# Nanobody variants against a DUF5615 family PIN-like protein

Target, a DUF5615 family PIN-like protein from Bacteroidota (possibly one domain of it): MKLLLDENLPKRLKSDLINHEVYTSAEMNWAGVTNGKLLELLVANNFDALLTFDKNLQYQQNFKHYSISVLVLTASDNRYQTLKPLMEKVKQLLVGDLSPGPIEVNLQ

Starting nanobody (VHH): QVQLQESGGGLVQAGGSLRVSCAASGRTFGLRAMAWFRQAPGKEREFLAAMLRGGGPDYGDSVRGRFTISRDYAKNSVDLQLDGLRPEDTAVYYCAATTRNVRVDRAEGYGYWGQGTQVTVSS

Folding the sequences together gives this model.
Amino acid sequence: MKLLLDENLPKRLKSDLINHEVYTSAEMNWAGVTNGKLLELLVANNFDALLTFDKNLQYQQNFKHYSISVLVLTASDNRYQTLKPLMEKVKQLLVGDLSPGPIEVNLQ
Amino acid sequence: QVQLQESGGGLVQAGGSLRVSCAASGRTFGLRAMAWFRQAPGKEREFLAAMLRGGGPDYGDSVRGRFTISRDYAKNSVDLQLDGLRPEDTAVYYCAATTRNVRVDRAEGYGYWGQGTQVTVSS
Repeated sequence: MKLLLDENLPKRLKSDLINHEVYTSAEMNWAGVTNGKLLELLVANNFDALLTFDKNLQYQQNFKHYSISVLVLTASDNRYQTLKPLMEKVKQLLVGDLSPGPIEVNLQ
Repeated sequence: QVQLQESGGGLVQAGGSLRVSCAASGRTFGLRAMAWFRQAPGKEREFLAAMLRGGGPDYGDSVRGRFTISRDYAKNSVDLQLDGLRPEDTAVYYCAATTRNVRVDRAEGYGYWGQGTQVTVSS
């Protein structure tokens, strides 16, 4: 899959996704854009999913009418060591068909 | 290649109902969305509803509550039930499909289109 790591995720997560084509917001020169603009850019550049950290409910309005999947990693903080335990669930989700819109990923 | 064929259009009196269907054929495994649009003479193409792969329906604001989109997996088709029809619903109804992620309410995101089916609502 072609994946974007949002700017609020550690880029070290790329090392857990070696079977995928993974880019960061910084690599794409998309750092600092609004969430609505980011979704437009992802669609225009044929991305399959966005990975991001701990987005709140206001992002649901930004996803209206978009088909792209957004994996929302939810944990106490966004440090690599805190997020790494979630990566097995992320990898399992990426094997199957992803539903459109936000998909919460947590340890439960 | 994907081909789309609409059916079910026709003439109906105000207050009536119609069901329009869109059958997809060809390389359909890659389809991410199928949608219905309409275009009345002299107006821009208007989004009505979409069915997203792996998700639920998405509706345009003008038809919410009156039109219902559904998928028939056995026939690989997407149907639009048109209820409470009014003369202003008179238009050519178009089926569209895409293999890419899109903003589903925007026509430019769809690469595959049917030829359209006429719906005419008499007063």

The site centered on target residues K64 to S69, which run from a helix through a loop into a strand, flanked by V43, F47 and D48 and by the stretch from D97 to P102. Residues are numbered sequentially along each chain, without an antibody numbering scheme. All structures and all gains or losses in binding were computed, and none was checked by experiment.

In the starting model, the binder's CDR3 lay along target H65 to I68, with V102 and V104 making backbone hydrogen bonds to it. CDR2 touched target H65, S67 and P100. Salt bridges joined binder R32 to target D48 and binder D61 to target K64. Each variant was compared with the parent sequence, meaning the best design up to that point.

Variant 1. N101P, in CDR3, ranked far lower than the parent sequence. The asparagine had hydrogen-bonded to the target's F47 backbone and to S67 while resting against I68. The proline variant could not be placed reliably on the target. Proline has no hydrogen bond donor and restricts the backbone, either of which may have mattered.

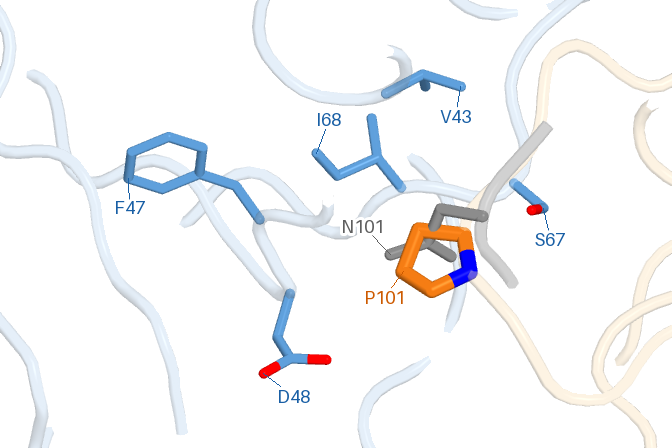
Binder swap N101P near target F47, S67 and I68, with the old side chain in gray, the new one in orange and target residues in blue. Each close-up shows one of several predicted models, with close polar atoms joined by dashes; the discussion ignores those that don't recur across predictions.

Variant 2. R32H, in CDR1, was disfavored by the calculation. The arginine had formed a salt bridge with target D48, and with histidine no dependable binding arrangement emerged. Histidine is shorter and mostly uncharged, so it was probably a poor substitute for arginine's long, polar reach.

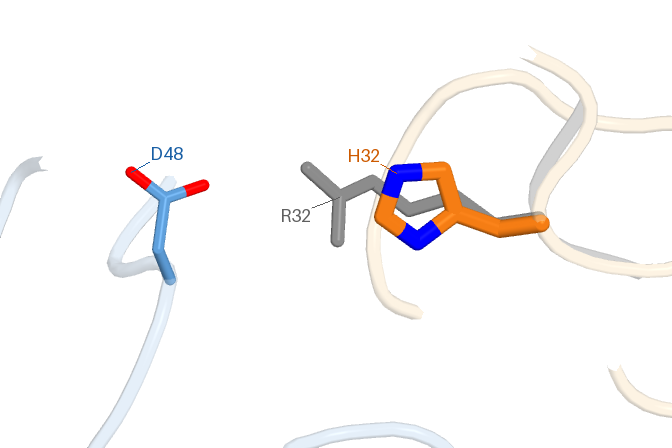
Binder swap R32H with target D48.

Variant 3. V102I, in CDR3, was predicted to be advantageous and entered the parent sequence. Both residues hydrogen-bonded to target S67 through their main chain, so the contacts did not explain the gain. Isoleucine keeps valine's β-branching, which suits an extended backbone, and may have added a little nonpolar burial.

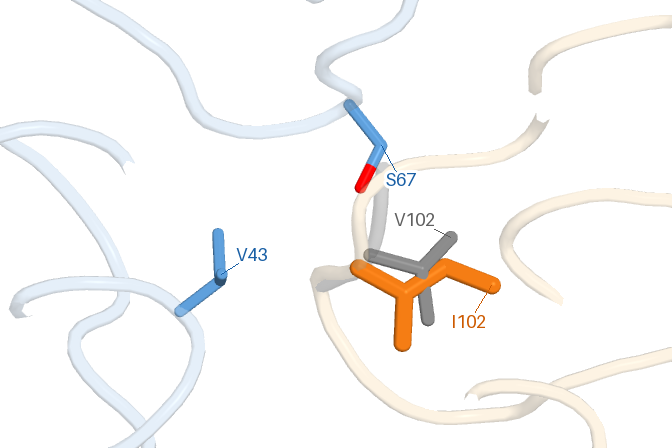
Binder swap V102I with target V43 and S67.

Variant 4. R53M, in CDR2, ranked higher and was carried forward. The arginine had only grazed target D97 and P100, and the methionine only grazed P100, but the binder shifted on the target. Binder R32 left D48 and hydrogen-bonded to target S69 and the backbones of S67 and L98. Binder D58 lost its bond to the H65 backbone, and binder D61 its salt bridge with K64. The benefit plausibly came from this rearrangement more than from the methionine's own contact.

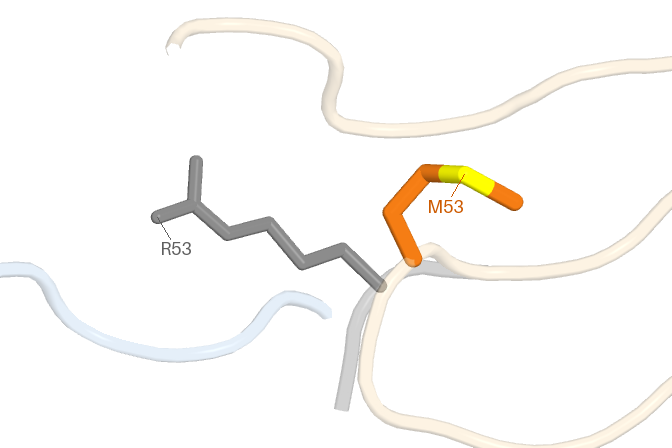
Binder swap R53M, with the old binder laid onto the new pose and no target residue close enough to be drawn.

Variant 5. N101P, now in the parent sequence carrying I102 and M53, was predicted to be damaging. Proline sat against target D48 and I68 but could not replace the asparagine's hydrogen bond to the F47 backbone. A salt bridge that binder R103 made with target E40 in this parent also disappeared. Nonpolar contact apparently did not make up for the polar losses.

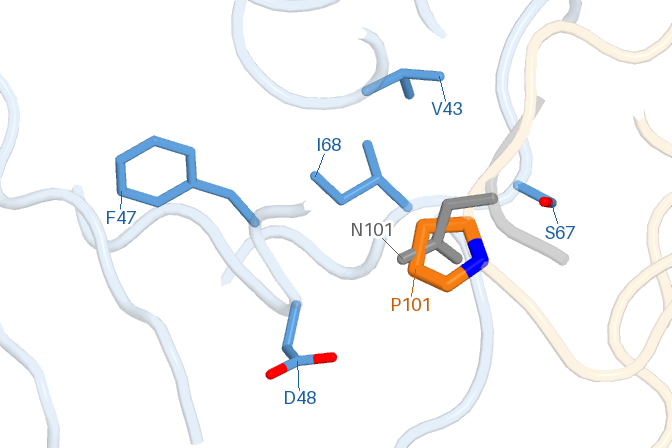
Binder swap N101P with target F47, D48 and I68.

Variant 6. G54L, in CDR2, ranked lower. Glycine had made no lasting target contact, whereas leucine leaned against target D97 and the binder moved. Some starting contacts returned: binder D61 with target K64, binder R100 with target N46, and binder N101 with target S67. However, binder R32 lost its hydrogen bonds to S67, S69 and L98. Added bulk beside an acidic residue seems to have pushed the binder out of a better position.

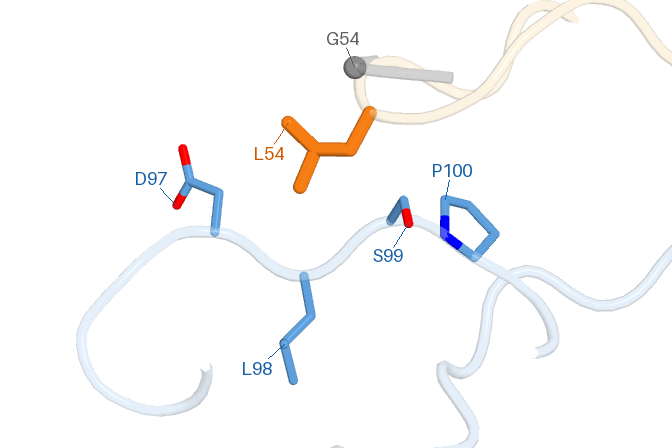
Binder swap G54L beside target D97 to P100, with the old binder laid onto the new pose.

Variant 7. L52V, in CDR2, was favored by the calculation and joined the parent sequence. Leucine had touched target K64, S67 and P100, while valine touched only P100. Binder R103 also lost its salt bridge with target E40, and binder V104 its contact with S67. These losses did not account for the gain, although a smaller hydrophobic side chain may have fitted more comfortably.

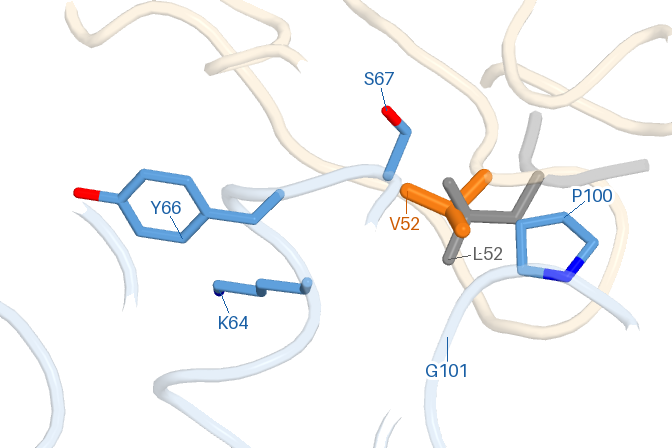
Binder swap L52V with target K64, S67 and P100.

Variant 8. N101H was strongly disfavored by the calculation. Histidine lay against target D48 and I68 and hydrogen-bonded to the S67 backbone, giving up the asparagine's bond to F47. The binder shifted, so that its D61 paired with target K64 and its R100 bonded to target N46 and the V43 backbone. As with G54L, binder R32 lost its hydrogen bonds, suggesting that the new contacts were a poor trade.

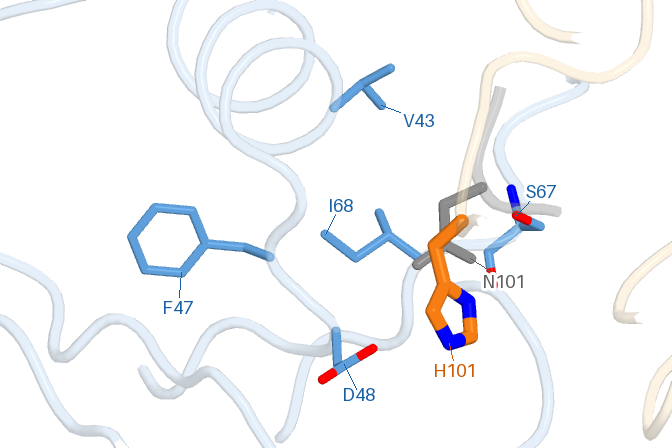
Binder swap N101H with target F47, D48, S67 and I68.

Variant 9. R32S ranked far lower. In the parent sequence, the arginine lay against target P100 and hydrogen-bonded to S69 and the backbones of S67 and L98. The serine variant gave no trustworthy model of the complex. Serine is polar, but was presumably much too short to span these partners.

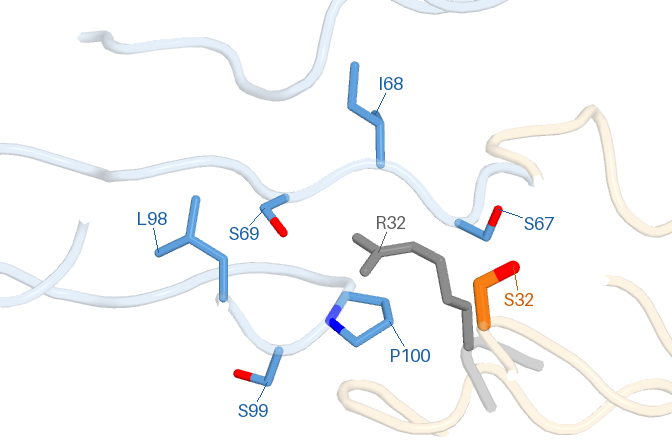
Binder swap R32S with target S67, S69, L98 and P100.

Variant 10. N101Y was predicted to be highly damaging. Asparagine had fitted against target I68 while bonding to the F47 backbone, and with tyrosine the binder's position was uncertain. The large ring probably could not be accommodated where the small amide had been.

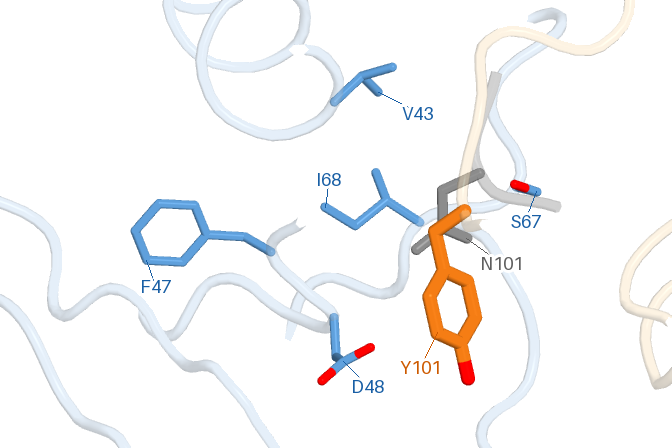
Binder swap N101Y with target F47, D48 and I68.

Variant 11. N101R ranked far below the parent sequence. The arginine kept contact with target I68, lay against D48, and formed both a salt bridge and a hydrogen bond with that residue, the latter to its backbone. It lost the bond to the F47 backbone, however. Asparagine's size and hydrogen bond geometry appeared to matter more here than complementary charge.

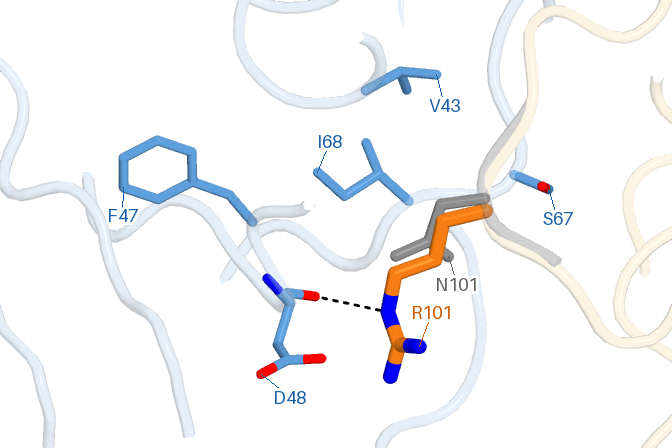
Binder swap N101R with target F47, D48 and I68.

Variant 12. R32Y was heavily disfavored by the calculation, and no reliable placement was found. Tyrosine offers length and a hydroxyl, but its rigid ring probably could not reproduce the arginine's hydrogen bonds to target S67, S69 and L98.

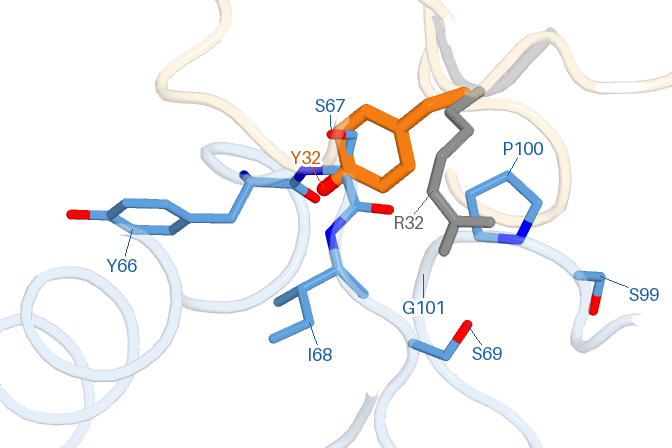
Binder swap R32Y near target S67, S69 and P100, with the variant laid onto the earlier design's pose.

Variant 13. R103N, in CDR3, ranked lower. Both side chains rested against target Y66, so the contacts left the difference unexplained. The longer arginine may have covered the aromatic ring better, or its charge may have helped near target E40.

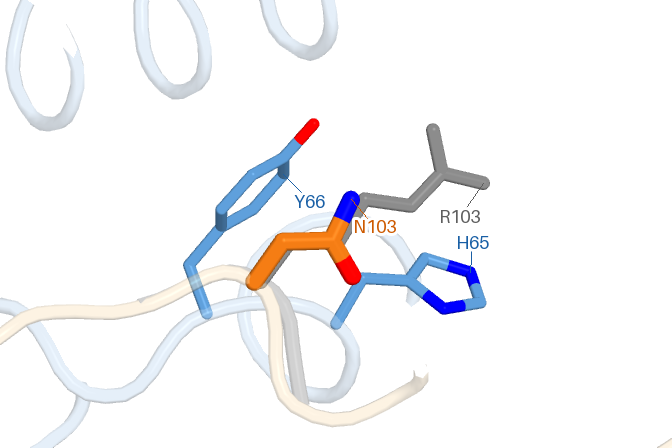
Binder swap R103N with target H65 and Y66.

Variant 14. R32F was predicted to be very damaging, and the complex could not be modelled with confidence. Phenylalanine might in principle sit against target P100 as the arginine had, but its side chain cannot hydrogen-bond to S67, S69 or L98.

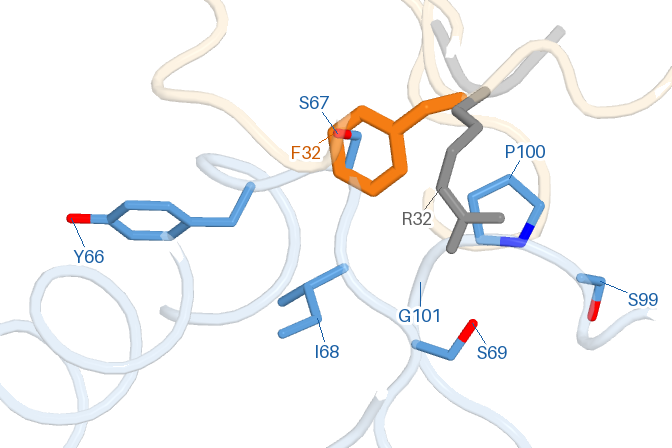
Binder swap R32F near target S67, S69 and P100, with the variant laid onto the earlier design's pose.

Variant 15. R32L ranked far lower and left the binding arrangement unresolved. Leucine resembles the greasy stem of arginine without its polar tip. The result suggested that nonpolar contact near target P100 could not stand in for the hydrogen bonds.

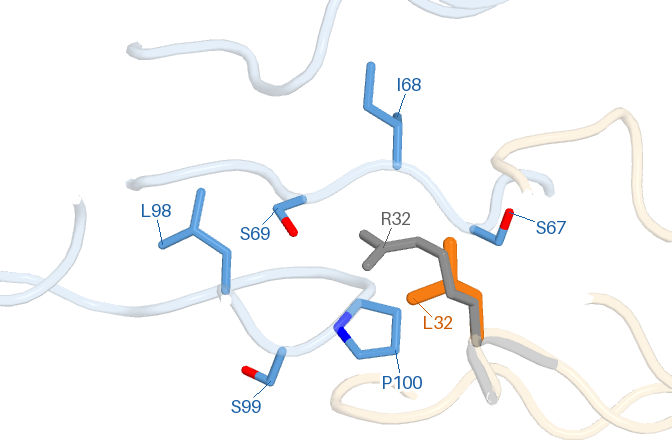
Binder swap R32L near target S67, S69, L98 and P100, with the variant laid onto the earlier design's pose.

Variant 16. D58P, in CDR2, was disfavored by the calculation. The aspartate had touched target K64 and H65 and hydrogen-bonded to H65. Proline kept only a nonpolar contact with H65, while binder M53 settled against target P100. The lost hydrogen bond and the lost negative charge beside K64 were likely causes, though proline's rigidity may have contributed.

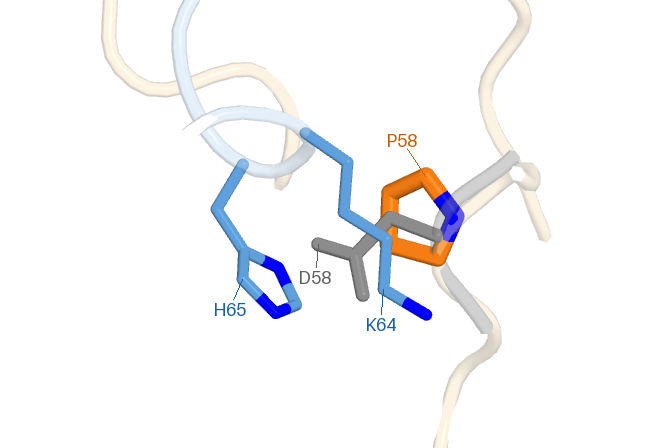
Binder swap D58P with target K64 and H65.

Variant 17. R32K ranked far lower. Unlike the arginine, lysine held no persistent contact with the target, and the binder shifted. Binder V52 and N101 gained contacts with target S67, as did binder D105 with H65, while binder R100 lost its backbone hydrogen bond to S67 and binder V104 left Y66. Since positive charge was retained, the important feature was probably arginine's flat guanidinium group, which can donate hydrogen bonds in several directions.

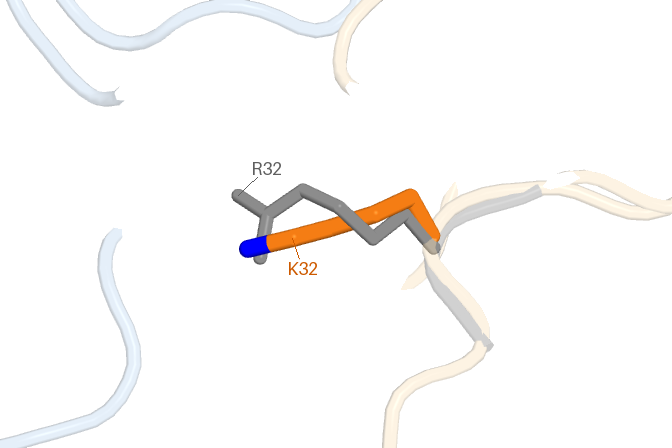
Binder swap R32K, with the old binder laid onto the new pose and no target residue close enough to be drawn.

Variant 18. V104Y, in CDR3, was predicted to be severely damaging. Valine had nestled against target H65 and Y66, with a main-chain hydrogen bond to the H65 backbone. The tyrosine variant had no credible placement, perhaps because its ring crowded the close approach that backbone pairing requires.

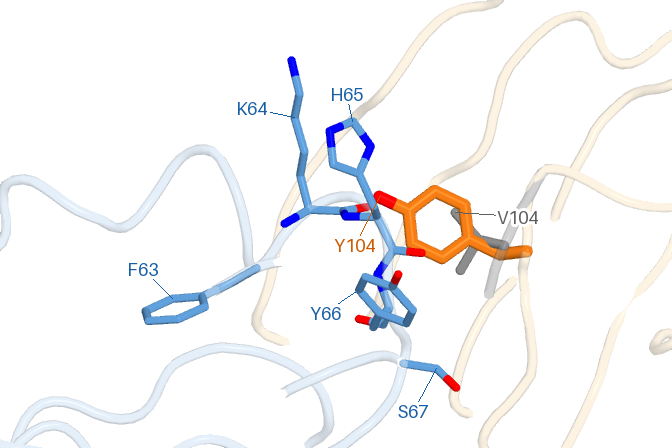
Binder swap V104Y near target H65 and Y66, with the variant laid onto the earlier design's pose.

The best design overall was variant 7, which carried V102I, R53M and L52V. It ranked far higher than the starting nanobody, and its predicted interface was of moderate confidence.

Final sequence: QVQLQESGGGLVQAGGSLRVSCAASGRTFGLRAMAWFRQAPGKEREFLAAMVMGGGPDYGDSVRGRFTISRDYAKNSVDLQLDGLRPEDTAVYYCAATTRNIRVDRAEGYGYWGQGTQVTVSS

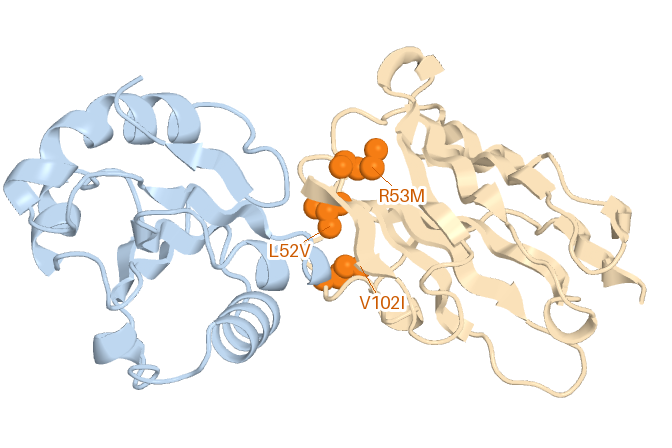
The whole final complex, with the target in pale blue, the binder in pale orange and side chains that differ from the start as orange spheres.

For this target, the predictions favored a CDR3 whose backbone paired with target H65 and S67. Along it, the preferred binder residues were asparagine at 101 to reach the target's F47 backbone, isoleucine at 102, arginine at 103 against Y66, and a compact valine at 104. Outside CDR3, they favored arginine at binder position 32, linking target S67, S69 and L98, and no replacement tried there was tolerated. In CDR2, they favored valine at 52 against target P100, methionine over arginine at 53, glycine over leucine at 54, and aspartate at 58 beside target K64 and H65.

The calculations argued against proline at binder positions 58 and 101, larger side chains at 54, 101 and 104, and shifts that cost R32 its hydrogen bonds. Extra salt bridges did not by themselves improve predicted binding, and this site appeared to reward side chains of the right size and well-placed hydrogen bonds to the target's backbone.